A nanobody against an Acinetobacter SinR family protein

The binder, a 120-residue nanobody, covered a strand of this Acinetobacter SinR family protein and the helices beside it, a surface mixing exposed backbone, aromatic rings and charged side chains. All structures and effects on binding were computed rather than measured.

Target sequence: MTVYSVSYDLNKEGQNYKDVIAEIKKFNGYCKVMDSYWFVCSDTDATGVSERLRKHMDNNDNLLVMETSTNRQGWLNKDVWTWLKQHQASSV

Starting binder: DVQLVESGGGLVQAGGSLGLSCAASGTSIRYSDMGWYRQAPGKQREMVATSLSDGTTNYADSAKGRFTISRDNAKNTVYLQMNSLKPEDTAVYYCNYDYNNRRGNAFSYWGQGTQVTVSS

Predicted starting complex, target first:
């Protein structure tokens, strides 16, 4: 399993934030980082993660999926760091 | 580290019963949603039963009337009692920890799974 960061920007009020979030929660692990920034676990590549999420998005929306590395730093809730470190330690 | 350790799996005859346990460590289950999921070879993982932090329980149609989820917050453990087992119940059973507070935090953890095999 690989840990991916997922970041999105949904431009229309009619966009279904609930559907994007519901799809994120179907991954083999998830962790909310910020309102529109999540970690997910997947055994697919970044293309596979992106394709699942784009089903709920329009041409005007933004989506970025990037594989995470251990070279990261920030100011976040302790539970987010615990989650990230544990899931990266499984040799993704 | 957060760990979920399933136990109680094994081989059982059709019509029999098994009790599964999931012991959590490194976090409290008190304010989390807990669940049992299963995956048969070549199939997608599916929900079997959930125990929400507010006391609500939900069951897949295939489990209703046969399976019972329960939790013991003091022992930090969730259970799945499985009765009237069928060969179709053969799968690896996974414990899920799912925390969602409305103010920010949302994350999930999974156990390693325990094998349940129901022979005809």
């Amino acid at each position: 399993m690989t840990v991916y960061s997922v970041s999105y920007d949904l431009n229309k009020e009619g966009q279904n934030y609930k559907d994007v979030i519901a799809e994120i929660k179907k991954f083999n692990g998830y962790c909310k980082v910020m309102d529109s920034y999540w970690f997910v676990c997947s055994d697919t590549d970044a293309t596979g993660v992106s394709e699942r999420l784009r089903k709920h998005m329009d041409n005007n929306d933004n989506l970025l999926v990037m594989e995470t590395s251990t070279n990261r730093q920030g100011w976040l809730n302790k539970d987010v760091w615990t989650w990230l470190k544990q899931h990266q330690a499984s040799s993704v | 580290d957060v760990q979920l350790v399933e136990s109680g799996g094994g081989l059982v005859q059709a019509g029999g019963s098994l009790g599964l346990s999931c012991a959590a460590s490194g976090t409290s289950i008190r304010y989390s949603d807990m669940g049992w999921y299963r995956q048969a070879p070549g199939k997608q993982r599916e929900m079997v039963a959930t125990s929400l932090s507010d006391g609500t329980t939900n069951y897949a149609d295939s489990a209703k009337g046969r399976f019972t989820i329960s939790r013991d917050n003091a022992k930090n453990t969730v259970y799945l009692q499985m009765n009237s087992l069928k060969p179709e119940d053969t799968a690896v059973y996974y414990c899920n920890y799912d925390y969602n507070n409305r103010r920010g935090n949302a994350f999930s953890y999974w156990g390693q799974g325990t094998q349940v095999t129901v022979s005809s």

Numbering is sequential along each chain, not by an antibody scheme. In the starting design, binder A106 and S108, both in the CDR3 loop, made backbone hydrogen bonds with target K32 and Y30, while binder F107 and Y109 lay against target W83. In the framework, binder D1 and V2 met target Q86, and binder R45 and W110 hydrogen-bonded to target N28. All substitutions were in the binder.

(1) D98→N with S108→Y gave a likely poorer binder than the running best, the starting design. Both original residues had hydrogen-bonded to target Y30 and rested against it. The candidate could not be placed reliably, and the loss of a charge could not be separated from the addition of a ring.

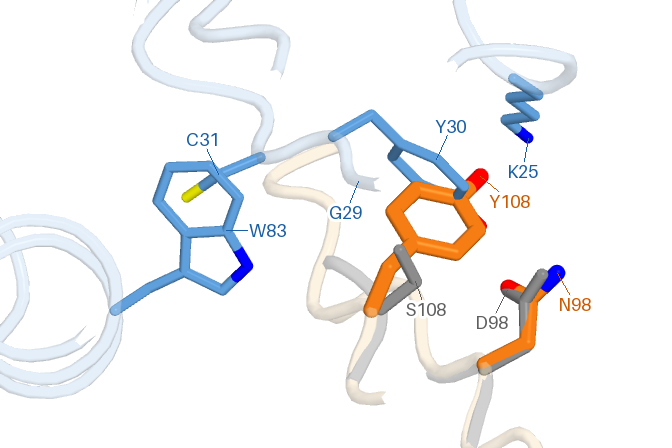
D98→N and S108→Y overlaid on the earlier pose near target K25, Y30 and W83, with old side chains gray, new ones orange and target residues blue. Throughout, dashed lines are the polar contacts of just the one model drawn; only those that persist from model to model count as bonds in the text.

(2) S108→G likely disfavored complex formation. Serine had hydrogen-bonded to the backbone of target Y30 through its hydroxyl as well as its main chain. Glycine lacks that hydroxyl and is more flexible, which may have mattered in this version of the loop, though no dependable pose emerged.

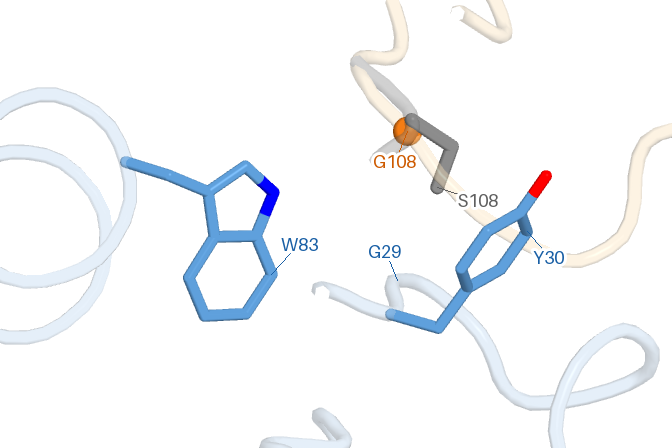
S108→G overlaid on the earlier pose near target G29, Y30 and W83.

(3) Benchmarked against the running best, the G104→Y, A106→Y variant ranked lower for predicted binding. Binder G104 had only grazed target K32, whereas A106 had paired with its backbone and touched target W38. Two added rings may have crowded the loop, but the pose was uncertain and neither could be singled out.

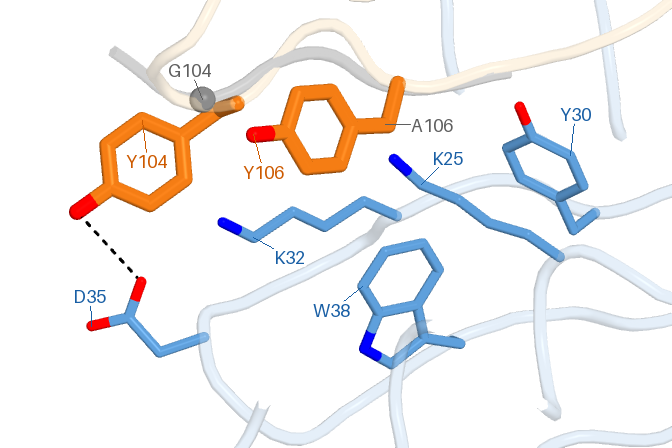
G104→Y and A106→Y near target Y30, K32 and W38.

(4) G104→S gave a likely much poorer binder, with no reliable pose. The glycine's marginal contact with target K32 did not explain so large a loss. The loop may need a backbone conformation there that only glycine adopts easily.

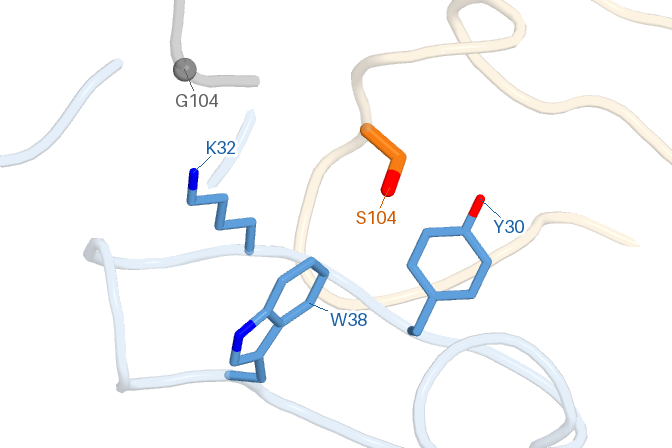
G104→S overlaid on the earlier pose near target Y30, K32 and W38.

(5) G104→D with Y109→I likely disfavored complex formation strongly. Binder Y109 had lain against target W83, Q86 and H87, a patch that isoleucine would cover less broadly. The new contacts were uncertain, and losing the glycine might alone have accounted for the result.

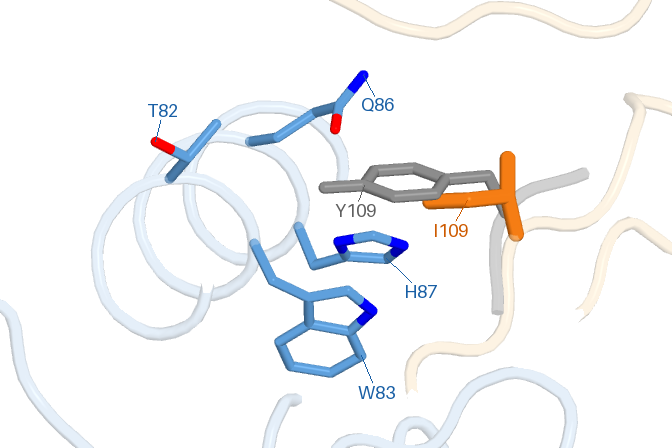
Y109→I near target W83, Q86 and H87.

(6) The G104→D, A106→Q variant ranked far below the running best for predicted binding. Aspartate could in principle pair with target K32, and glutamine could keep the backbone bonding of A106, but no credible pose resulted. The loss again accompanied removal of G104, leaving the glutamine's effect unknown.

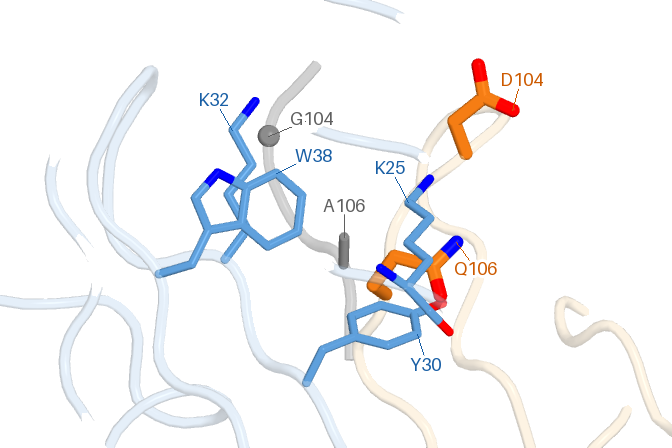
G104→D and A106→Q overlaid on the earlier pose near target Y30, K32 and W38.

(7) F107→T gave a likely much poorer binder. The phenylalanine had nestled against target C31, D79 and W83. Threonine could not be placed with confidence, and its hydroxyl was plausibly ill-suited to the nonpolar surface of the cysteine and tryptophan.

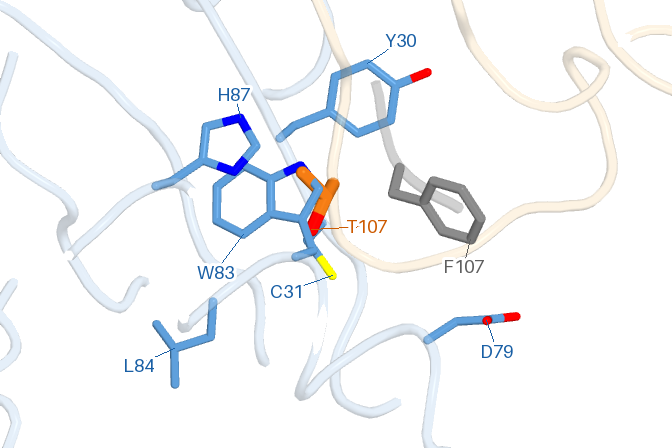
F107→T overlaid on the earlier pose near target C31, D79 and W83.

(8) S108→Y alone likely disfavored complex formation strongly and left the pose unresolved. Serine had sat close against the backbone of target Y30, where a ring probably lacked room. The tyrosine could therefore explain the loss in candidate 1, although the contacts did not show why that pair fared less badly.

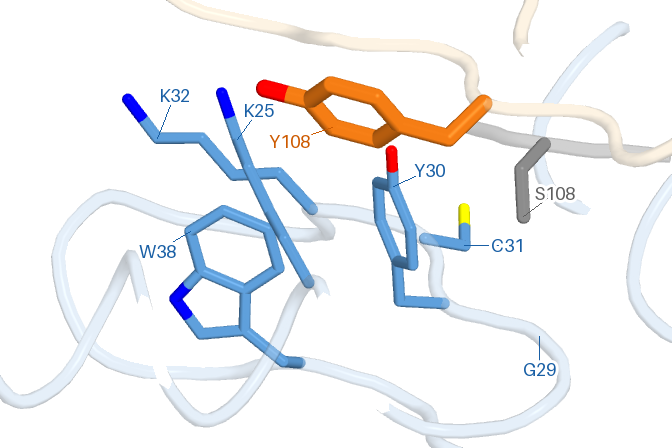
S108→Y near target G29, Y30 and C31.

(9) Compared with the running best, still the starting design, the S108→F variant ranked far lower for predicted binding. It too had no trustworthy pose. The similar results with and without the ring hydroxyl pointed to bulk beside target Y30 as the difficulty.

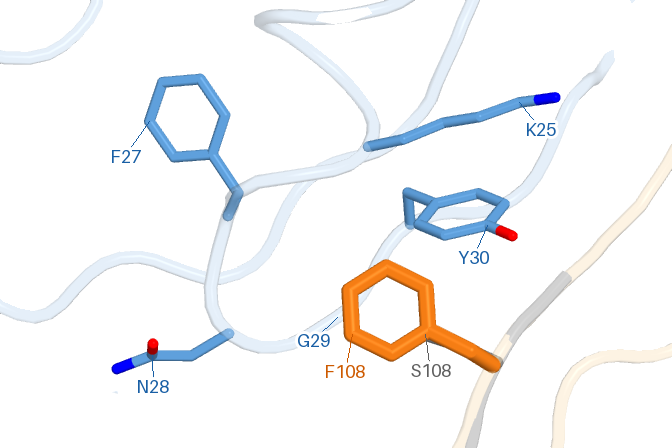
S108→F overlaid on the earlier pose near target N28, G29 and Y30.

(10) F107→V gave a likely better binder and became the running best. Valine kept the contacts with target C31, D79 and W83. Binder N101 gained hydrogen bonds to target N77 and D79, and binder N105 gained one to the backbone of target K32. Binder N100 lost its bonds to target K25 and Y30, and binder A106 left target W38. The smaller side chain may have let the loop settle differently. Because valine and threonine are nearly identical in shape, the contrast with candidate 7 suggested that this site needed a nonpolar group but no ring.

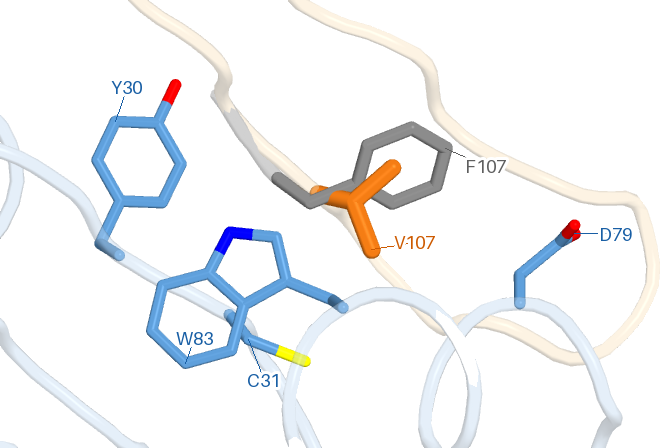
F107→V near target C31, D79 and W83.

(11) N101→F with Y109→W likely disfavored complex formation strongly. Phenylalanine could not make the hydrogen bonds of binder N101 to target N77 and D79, and tryptophan enlarged the ring facing target W83, Q86 and H87. With no reliable pose, either could have been responsible.

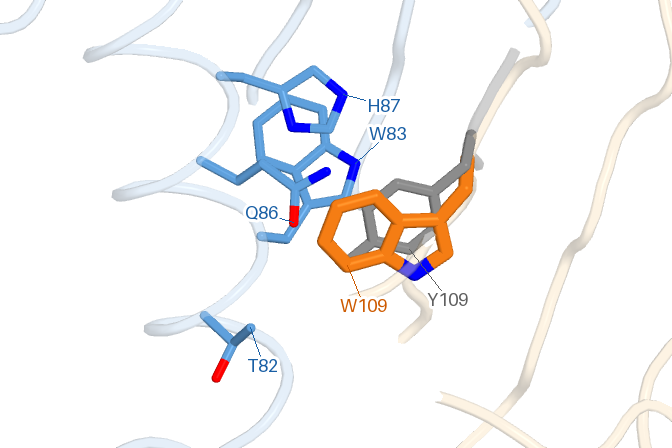
Y109→W near target W83, Q86 and H87.

(12) The A106→I, S108→G variant ranked far above the running best for predicted binding and replaced it, with V107 retained. Isoleucine kept the backbone pairing with target K32 and added contact with target Y30 and the K32 residue. Glycine gave up serine's packing on Y30 but preserved the backbone bonds to target Y30 and W83. Binder D98 gained a salt bridge with target K25, and binder N96 and W110 gained hydrogen bonds to target Y30 and the F27 backbone, respectively. Binder Y109 lost contact with target Q86. S108→G had been unfavorable in candidate 2, so its value apparently depended on its neighbors, with isoleucine perhaps taking over the packing on Y30. Neither substitution was tested alone in this background.

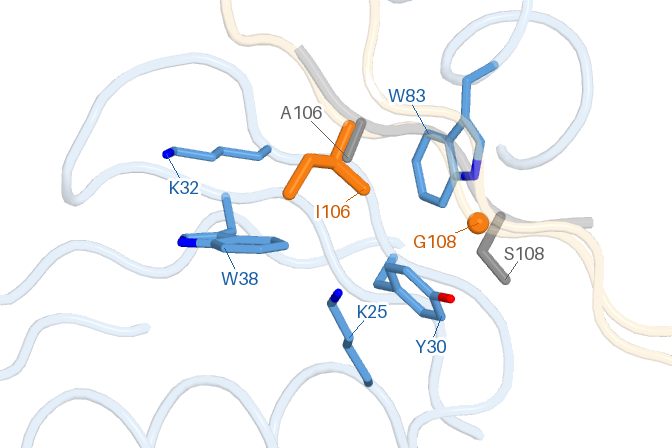
A106→I and S108→G near target Y30, K32 and W83.

(13) Y99→R with G108→E gave a likely much poorer binder than the new running best. Binder Y99 had only brushed target D79. Arginine might have paired with that acid, but no dependable pose showed it. Glutamate put bulk and charge at the backbone pairing with target Y30, a plausible but unisolated cause.

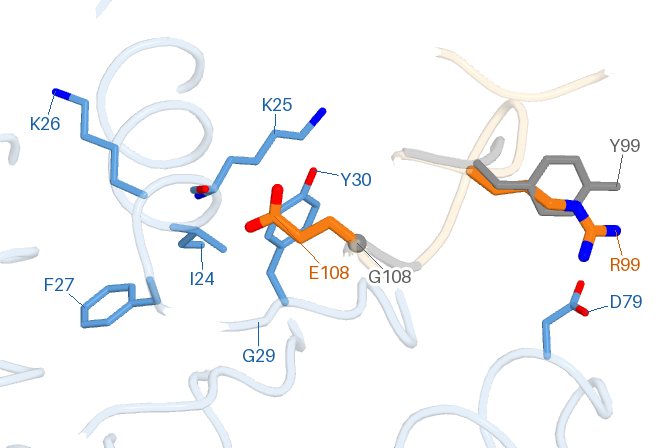
Y99→R and G108→E overlaid on the earlier pose near target K25, Y30 and D79.

(14) G108→I likely disfavored complex formation strongly. Glycine had bonded to target Y30 and W83 through its backbone alone, and a branched side chain probably obstructed that close approach. The pose was too uncertain to confirm this.

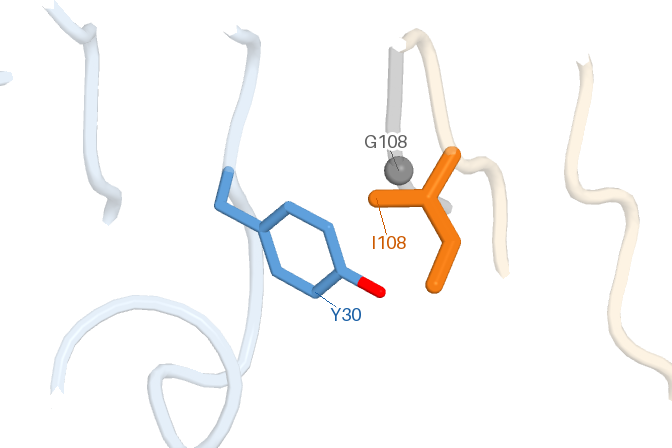
G108→I near target Y30.

(15) Against the running best, the D98→W variant ranked far lower for predicted binding. Aspartate had formed a salt bridge with target K25 and both hydrogen-bonded to and packed against target Y30. Tryptophan made only glancing contact with Y30, and binder N101 lost its bond to target D79. The large ring apparently could not replace a compact, charged partner.

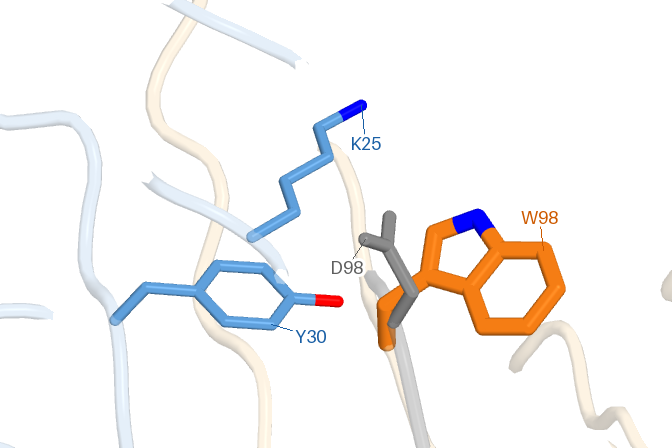
D98→W near target K25 and Y30.

(16) G108→L gave a likely much poorer binder. Leucine kept both backbone bonds and added packing on target G29 and Y30, while binder W110 gained a bond to the backbone of target N28. However, binder D1 and V2 lost target Q86, and binder N96 lost its bond to target Y30. Accommodating the side chain seemed to shift the binder at the expense of other contacts.

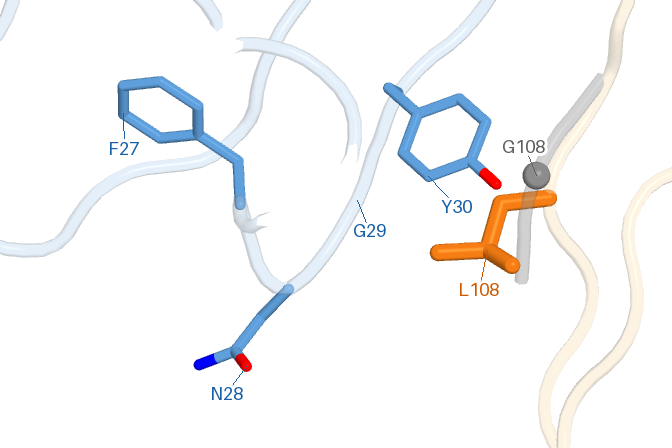
G108→L near target N28, G29 and Y30.

The best design overall was candidate 12, carrying A106→I, F107→V and S108→G. It had a confidently modelled interface and ranked far above the starting design for predicted binding.

Final binder: DVQLVESGGGLVQAGGSLGLSCAASGTSIRYSDMGWYRQAPGKQREMVATSLSDGTTNYADSAKGRFTISRDNAKNTVYLQMNSLKPEDTAVYYCNYDYNNRRGNIVGYWGQGTQVTVSS

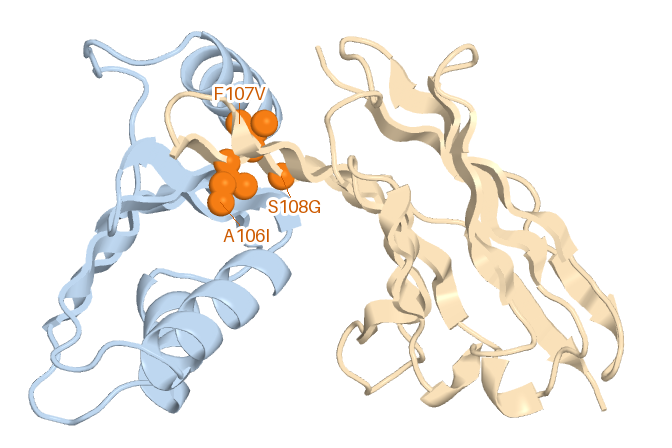
The final complex, with the target pale blue, the binder pale orange and side chains differing from the start as orange spheres.

The predictions favored a CDR3 whose backbone pairs with target Y30 and K32 through binder positions 108 and 106. The preferred combination placed isoleucine at 106 against those two residues, a compact nonpolar valine at 107 against target W83, and glycine at 108, which was favored only alongside the other two. Around this core, the best design kept an acid at binder 98 for target K25 and Y30, asparagine at 101 for target N77 and D79, and tyrosine at 109 for target W83 and H87, although 101 and 109 were changed only in pairs. The predictions argued against replacing binder G104, and against threonine at 107, tryptophan at 98 or any tested side chain larger than serine at 108.